Fitting a Minibinder to a Nonpolar Patch on Elicitin

A surface made largely of alanine, isoleucine, valine and proline offers few polar groups to steer a partner into place. Recognition has to come mainly from shape, with side chains that exclude water without crowding one another. Such a site on elicitin, a secreted oomycete protein, was the target for an 82-residue minibinder. All structures and binding outcomes described here were computed, and none was measured in an assay.

Target sequence: MKSFAVVAAAACLVAKTFAYSTDPCPADEISKLIAIAVNPALPPCQEASGYTLVPPAGYPSQTQIELMCLTAECHTTISALQALNPSDCVTTFADVSLNVKNITDSFEPACKALGLGRR

Starting binder: SLREDIKLMIKFLKAVIESRDDRMVAFAPHALDIFINIKDFSKEEYDELMKILNELKKEGRSLDEQISYIEQIIEVFERILQ

Modelled complex:
């Protein structure tokens, strides 16, 4: 079993659901990131957390997850992205790859596990 | 629809220009390569957009040069929506 504890908050975003696809995203998936890029909540989220969601920079570190959980604009941003129904696929930019669906599936559960959930 | 997607792309490109962030400016041609499709645009529109995009993608462009080419792409999209 993969470790759950502290590595699990970051690894829960990545490892807890090891069934995520490694297939490349179809071309039209980029429009979801473009829509988030113009969301007014994104800049304050990225500034407060230090995590860059657009352009894709990989998965957030444990510290970035904690800061995102404490940042209302990050909850708004991830909820907006989740509402766009990201496909289970890998997006790649500048040699960085990530599965956006993994991020949107994992964020609120990770916050709840840290006692920082949005209520 | 393509018209709504073009409007969204214009908003995004304007945000890229305003950010003046190197990573966002680098992301713009990546997104445009995916978005600009021969099936969606007339030959004239496609040829004009790709000409500018290819200039934007050339090595050694300064940030100001890249922004200038992004502005030209916005102008083409705005003409398409007229």
């Amino acid at each position: 079993m993969k470790s759950f504890a502290v590595v699990a908050a970051a690894a829960c975003l990545v490892a807890k659901t090891f069934a995520y696809s490694t297939d490349p995203c179809p071309a039209d998936e980029i429009s979801k990131l473009i829509a988030i890029a113009v969301n007014p909540a994104l800049p304050p989220c990225q500034e407060a957390s230090g995590y860059t969601l657009v352009p894709p920079a990989g998965y957030p570190s444990q510290t970035q997850i904690e800061l995102m959980c404490l940042t209302a604009e990050c909850h708004t941003t991830i909820s907006a992205l989740q509402a766009l129904n990201p496909s289970d696929c890998v997006t790649t930019f500048a040699d960085v790859s990530l599965n956006v669906k993994n991020i949107t599936d994992s964020f609120e559960p990770a916050c709840k596990a840290l006692g920082l959930g949005r209520r | 629809s393509l018209r709504e997607d073009i409007k969204l792309m214009i908003k995004f490109l304007k945000a890229v220009i305003e950010s003046r962030d190197d990573r966002m400016v680098a992301f713009a041609p990546h997104a445009l390569d995916i978005f600009i499709n021969i099936k969606d645009f007339s030959k004239e529109e496609y040829d004009e957009l790709m000409k500018i995009l290819n200039e934007l993608k050339k090595e050694g462009r300064s940030l100001d040069e890249q922004i200038s080419y992004i502005e030209q792409i916005i102008e083409v999209f705005e003409r398409i929506l007229q």

The binder presented two helices. On helix 1, L8 met target I34 and A35, K11 lay against target V38, and F12 covered target I34 and A37. On helix 2, R23 and M24 met the target loop around P55, and F27 nestled among target I30, V54, P55, P56 and F93. Farther along, binder H30 touched target F93, and binder I34 rested on target A27 and I30.

Trial 1, F12Y in helix 1, gave a much poorer predicted binder. Tyrosine still reached target I34 and A37, so the contacts did not explain the loss. Its added hydroxyl may have been costly to bury against these nonpolar residues.

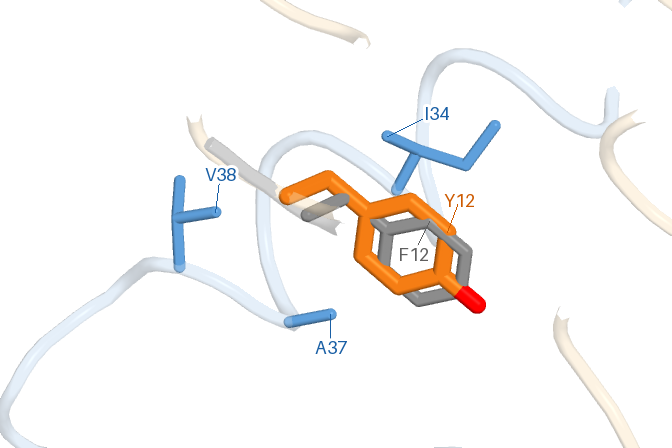
Binder mutation F12Y beside target I34, A37 and V38, with the old side chain in gray, the new one in orange and target residues in blue. Here and below, any dashes link polar atoms that lie close in one sampled model; the discussion ignores those that don't recur across predictions.

In trial 2, F27L/I34T in helix 2 came out far behind in the prediction. The variant could not be placed reliably, leaving its contacts unknown. Both mutations reduced nonpolar surface that had faced target I30 and its neighbors, and either could have been responsible.

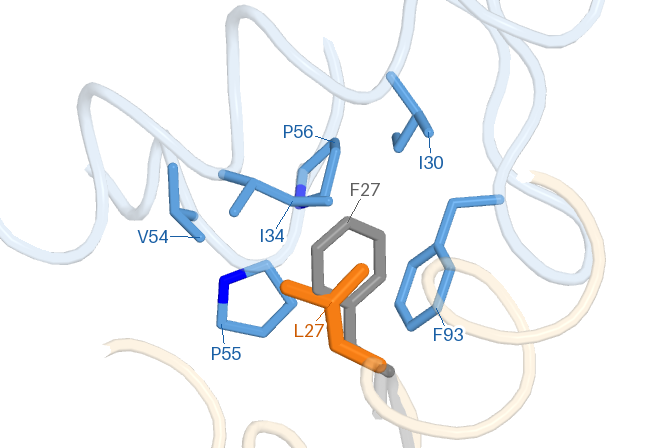
F27L among target I30, I34, V54, P55, P56 and F93.

Trial 3 combined A26L/F27M and was predicted to impair binding severely. Leucine, like the alanine before it, only grazed target F93. Methionine kept most of the ring's partners but lost target P56. A flexible chain may have filled this space less well than a flat ring, although its effect was not separated from that of A26L.

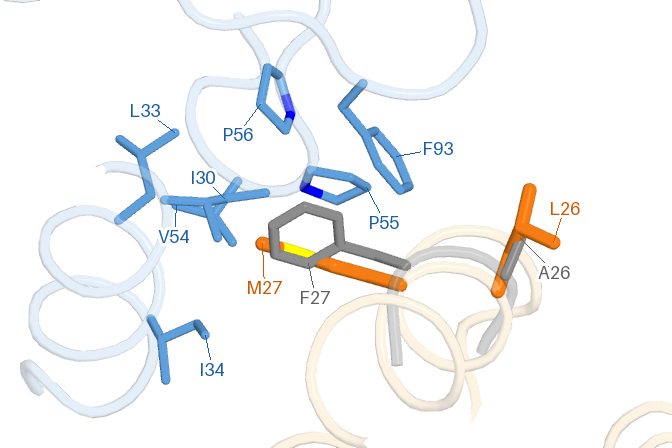
A26L/F27M near target I30, I34, V54, P55, P56 and F93.

The M24E/F27Y pair of trial 4 was predicted to be highly damaging, and no dependable pose emerged. A charge had replaced the methionine beside target V54 and P55, and the ring had gained a hydroxyl. Either polar group could have been ill suited to these hydrocarbon surroundings.

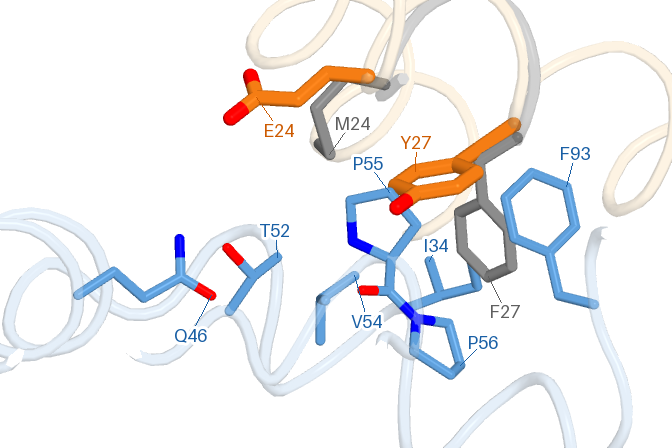
M24E/F27Y laid onto the earlier design's pose, near target V54, P55, P56 and F93.

Trial 5 introduced A31L in helix 2, which fell far behind in the prediction. Alanine had only brushed target I30 and I34, whereas leucine pressed against both. More contact was thus no guarantee of a better fit, and the larger side chain may have crowded the surrounding interface.

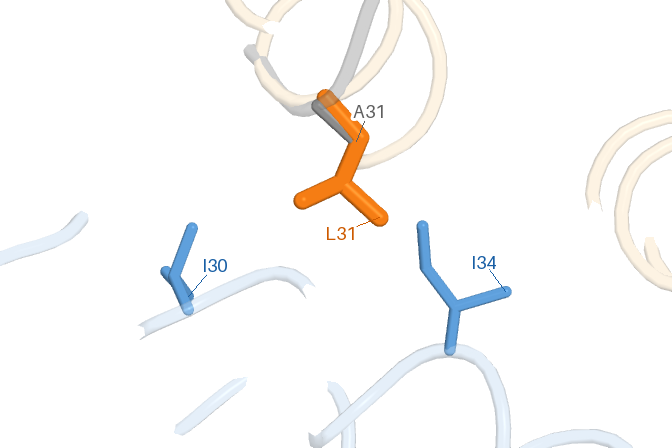
A31L facing target I30 and I34.

With F12L in trial 6, the design became a far poorer predicted binder. Leucine retained target I34 but no longer reached target A37. Since both side chains are nonpolar, the loss suggested that the ring's reach and shape mattered.

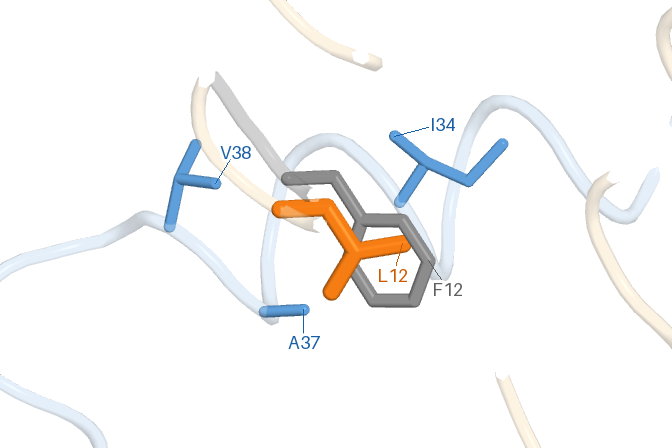
F12L beside target I34, A37 and V38.

Trial 7, F12W, was predicted to impair binding greatly. The complex had no trustworthy arrangement, so crowding by the larger ring remained a conjecture. Together with tyrosine and leucine, tryptophan pointed to a narrow preference for phenylalanine over target I34 and A37.

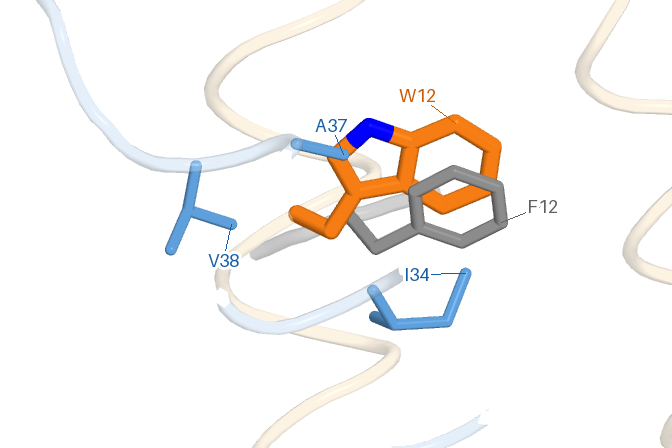
F12W beside target I34, A37 and V38.

Trial 8, K11A in helix 1, was predicted to improve binding. Lysine had lain against target V38, which alanine only skimmed, and binder A31 now settled against target I34. Removing a long, charged side chain from a nonpolar neighbor may have let the helices seat more comfortably. The K11A variant became the working design.

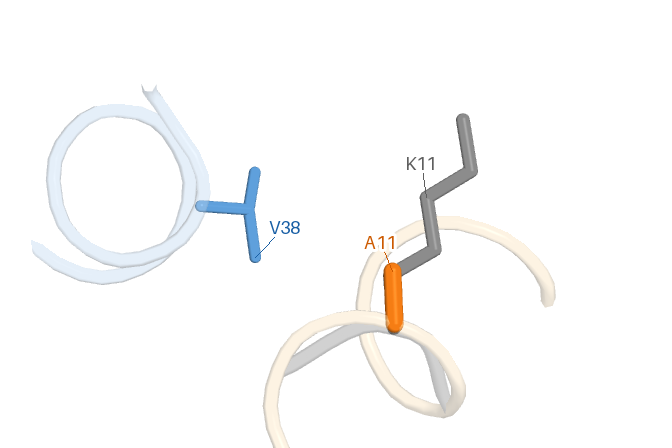
K11A next to target V38.

In trial 9, R23E/F27M in helix 2 produced a much poorer predicted binder. In the working design, R23 had hydrogen-bonded to target T52 and leaned on target P55, while F27 had added target I34 to its original partners. The variant's placement was uncertain, and the charge reversal could not be judged apart from the loss of the ring.

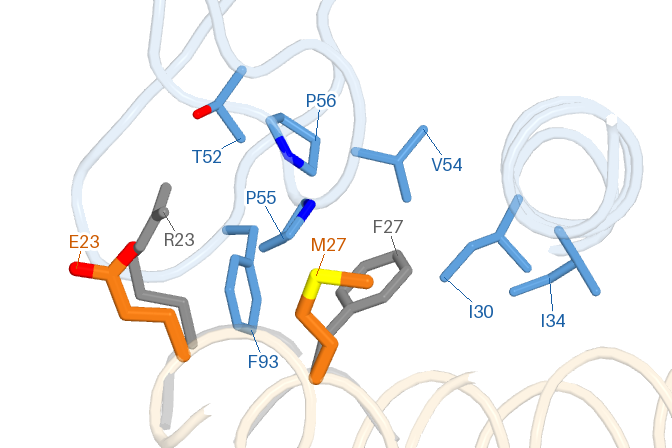
R23E/F27M laid onto the earlier design's pose, near target I30, T52, V54, P55, P56 and F93.

Trial 10 added A15K in helix 1 and came out behind in the prediction. Alanine had made no lasting contact, and lysine merely grazed target A37 and V38. Elsewhere, binder I38 lost its contact with target D28. The lysine may have brought charge near a nonpolar patch with too little packing in return.

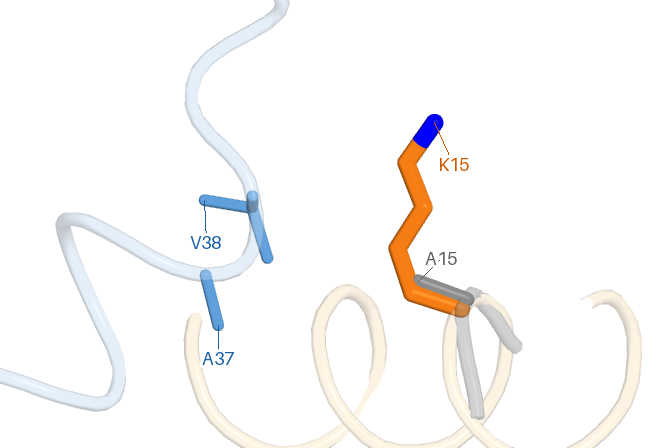
A15K near target A37 and V38.

The loop mutation S62T of trial 11 was predicted to be tolerated, with no clear gain or loss. Neither serine nor threonine engaged the target steadily, which probably explained the indifference, although binder A31 did lose its contact with target I34. The mutation was not retained.

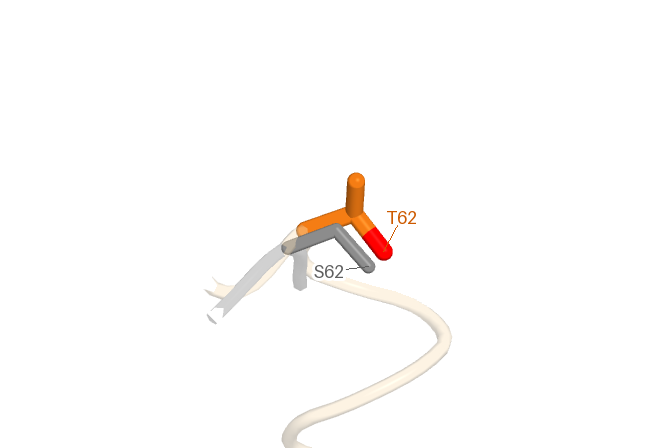
S62T, with no target residue close enough to be drawn.

Trial 12, F27M/I38V, was predicted to be severely damaging. Methionine gave up the ring's contacts with target I34 and P56. In a binder loop, the shorter valine lost the hold that I38 had on target A27 and D28. Packing thinned in both places, so neither mutation could be blamed alone.

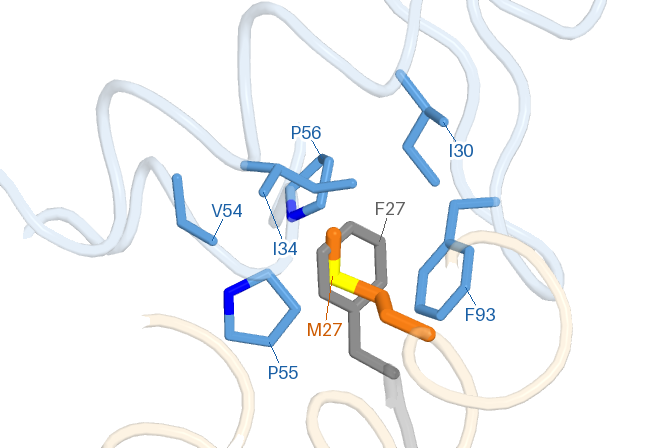
F27M among target I30, I34, V54, P55, P56 and F93.

The prediction placed A11G/A26I, trial 13, far behind the working design. Glycine, like alanine, made only glancing contact with target V38, while isoleucine engaged target F93 more fully than alanine had. Glycine may have destabilized helix 1, or the branched isoleucine may have disturbed the seating of helix 2.

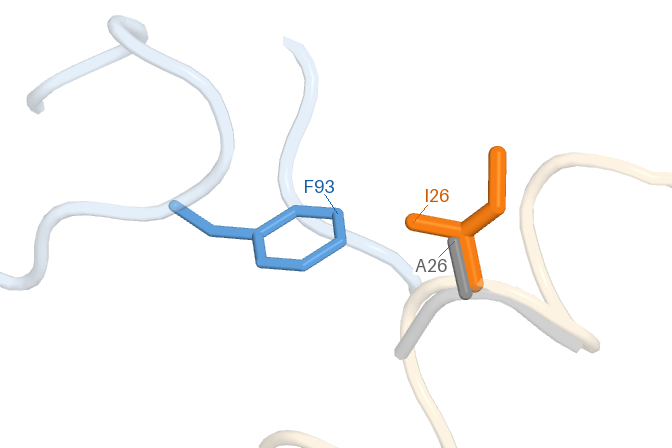
A26I next to target F93.

Trial 14 joined A15K/I34L and was predicted to be advantageous. Lysine now lay against target V38, and leucine kept the isoleucine's partners, target A27 and I30. The surrounding interface shifted: binder M9 reached target I34, binder H30 hydrogen-bonded to the backbone of target T92, and binder A31 traded target I34 for target I30. Binder L8 lost target I34, and binder M24 lost target V54.

Because A15K alone had been predicted to impair binding, I34L made the difference in this background. Leucine branches farther from the backbone and suits a helix better than isoleucine, which may have allowed the adjustment. Whether it needed the lysine was not tested. Both mutations entered the working design.

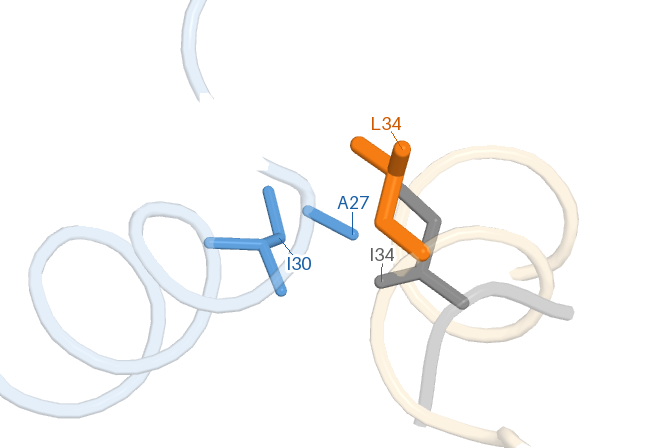
Binder mutation I34L facing target A27 and I30.

In trial 15, F12Q/L34I was a far poorer predicted binder, and its position on the target was unresolved. Glutamine replaced the ring over target I34 and A37 with a polar amide, while L34I restored the earlier isoleucine. Previous trials suggested that both changes could have contributed.

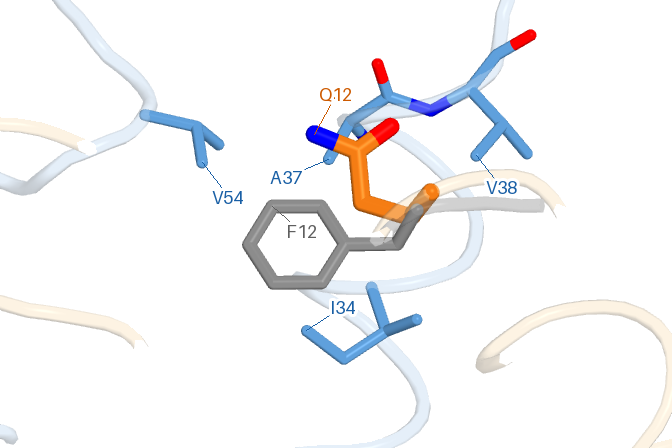
F12Q laid onto the earlier design's pose, with target I34, A37, V38 and V54.

Trial 16, M9V/L34M, left predicted binding essentially unchanged. Valine in helix 1 preserved the contact with target I34, and methionine in helix 2 preserved those with target A27 and I30. These nonpolar replacements appeared acceptable as a pair, but they were not carried forward.

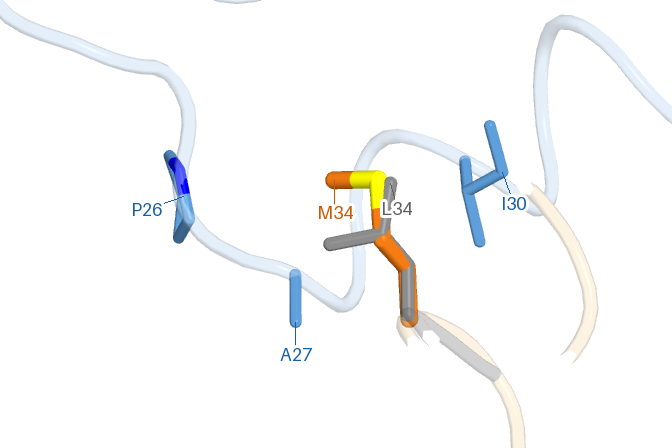
L34M beside target P26, A27 and I30.

The best design overall was that of trial 14, carrying K11A/A15K/I34L. It was a far better predicted binder than the starting design, and its interface was modelled with confidence.

Final binder: SLREDIKLMIAFLKKVIESRDDRMVAFAPHALDLFINIKDFSKEEYDELMKILNELKKEGRSLDEQISYIEQIIEVFERILQ

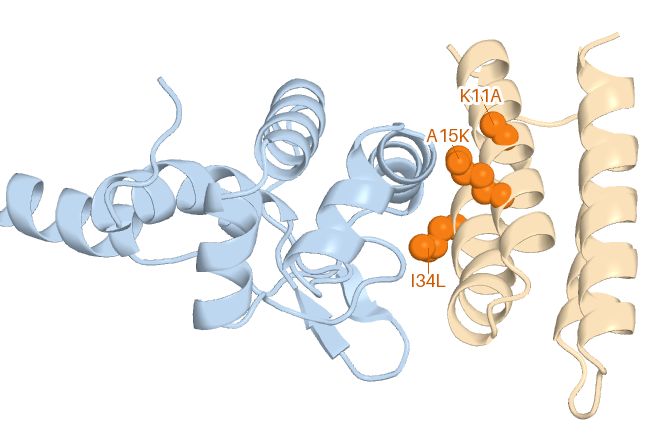
The whole final complex, with the target in pale blue, the binder in pale orange and side chains that differ from the start as orange spheres.

The predictions favored an interface built around two binder phenylalanines. F12 covered target I34 and A37, where smaller, larger and more polar replacements all fared badly. F27 bridged target I30, the V54 to P56 loop and F93. Every variant lacking it fell far behind, although each carried a second mutation. Around this core, binder R23 and H30 supplied hydrogen bonds to the target backbone at P56 and T92, and binder M24 offered nonpolar surface to target P55.

Elsewhere on the binder, the predictions favored alanine at positions 11 and 31 and leucine at 34, with methionine tolerated there alongside M9V. Lysine at 15 appeared acceptable only once isoleucine 34 had been replaced. They argued against altering either phenylalanine or adding bulk at 31. Less certainly, because these changes came in pairs, they also disfavored glycine at 11, glutamate at 23 or 24, bulk at 26, threonine at 34 and a shorter side chain at 38.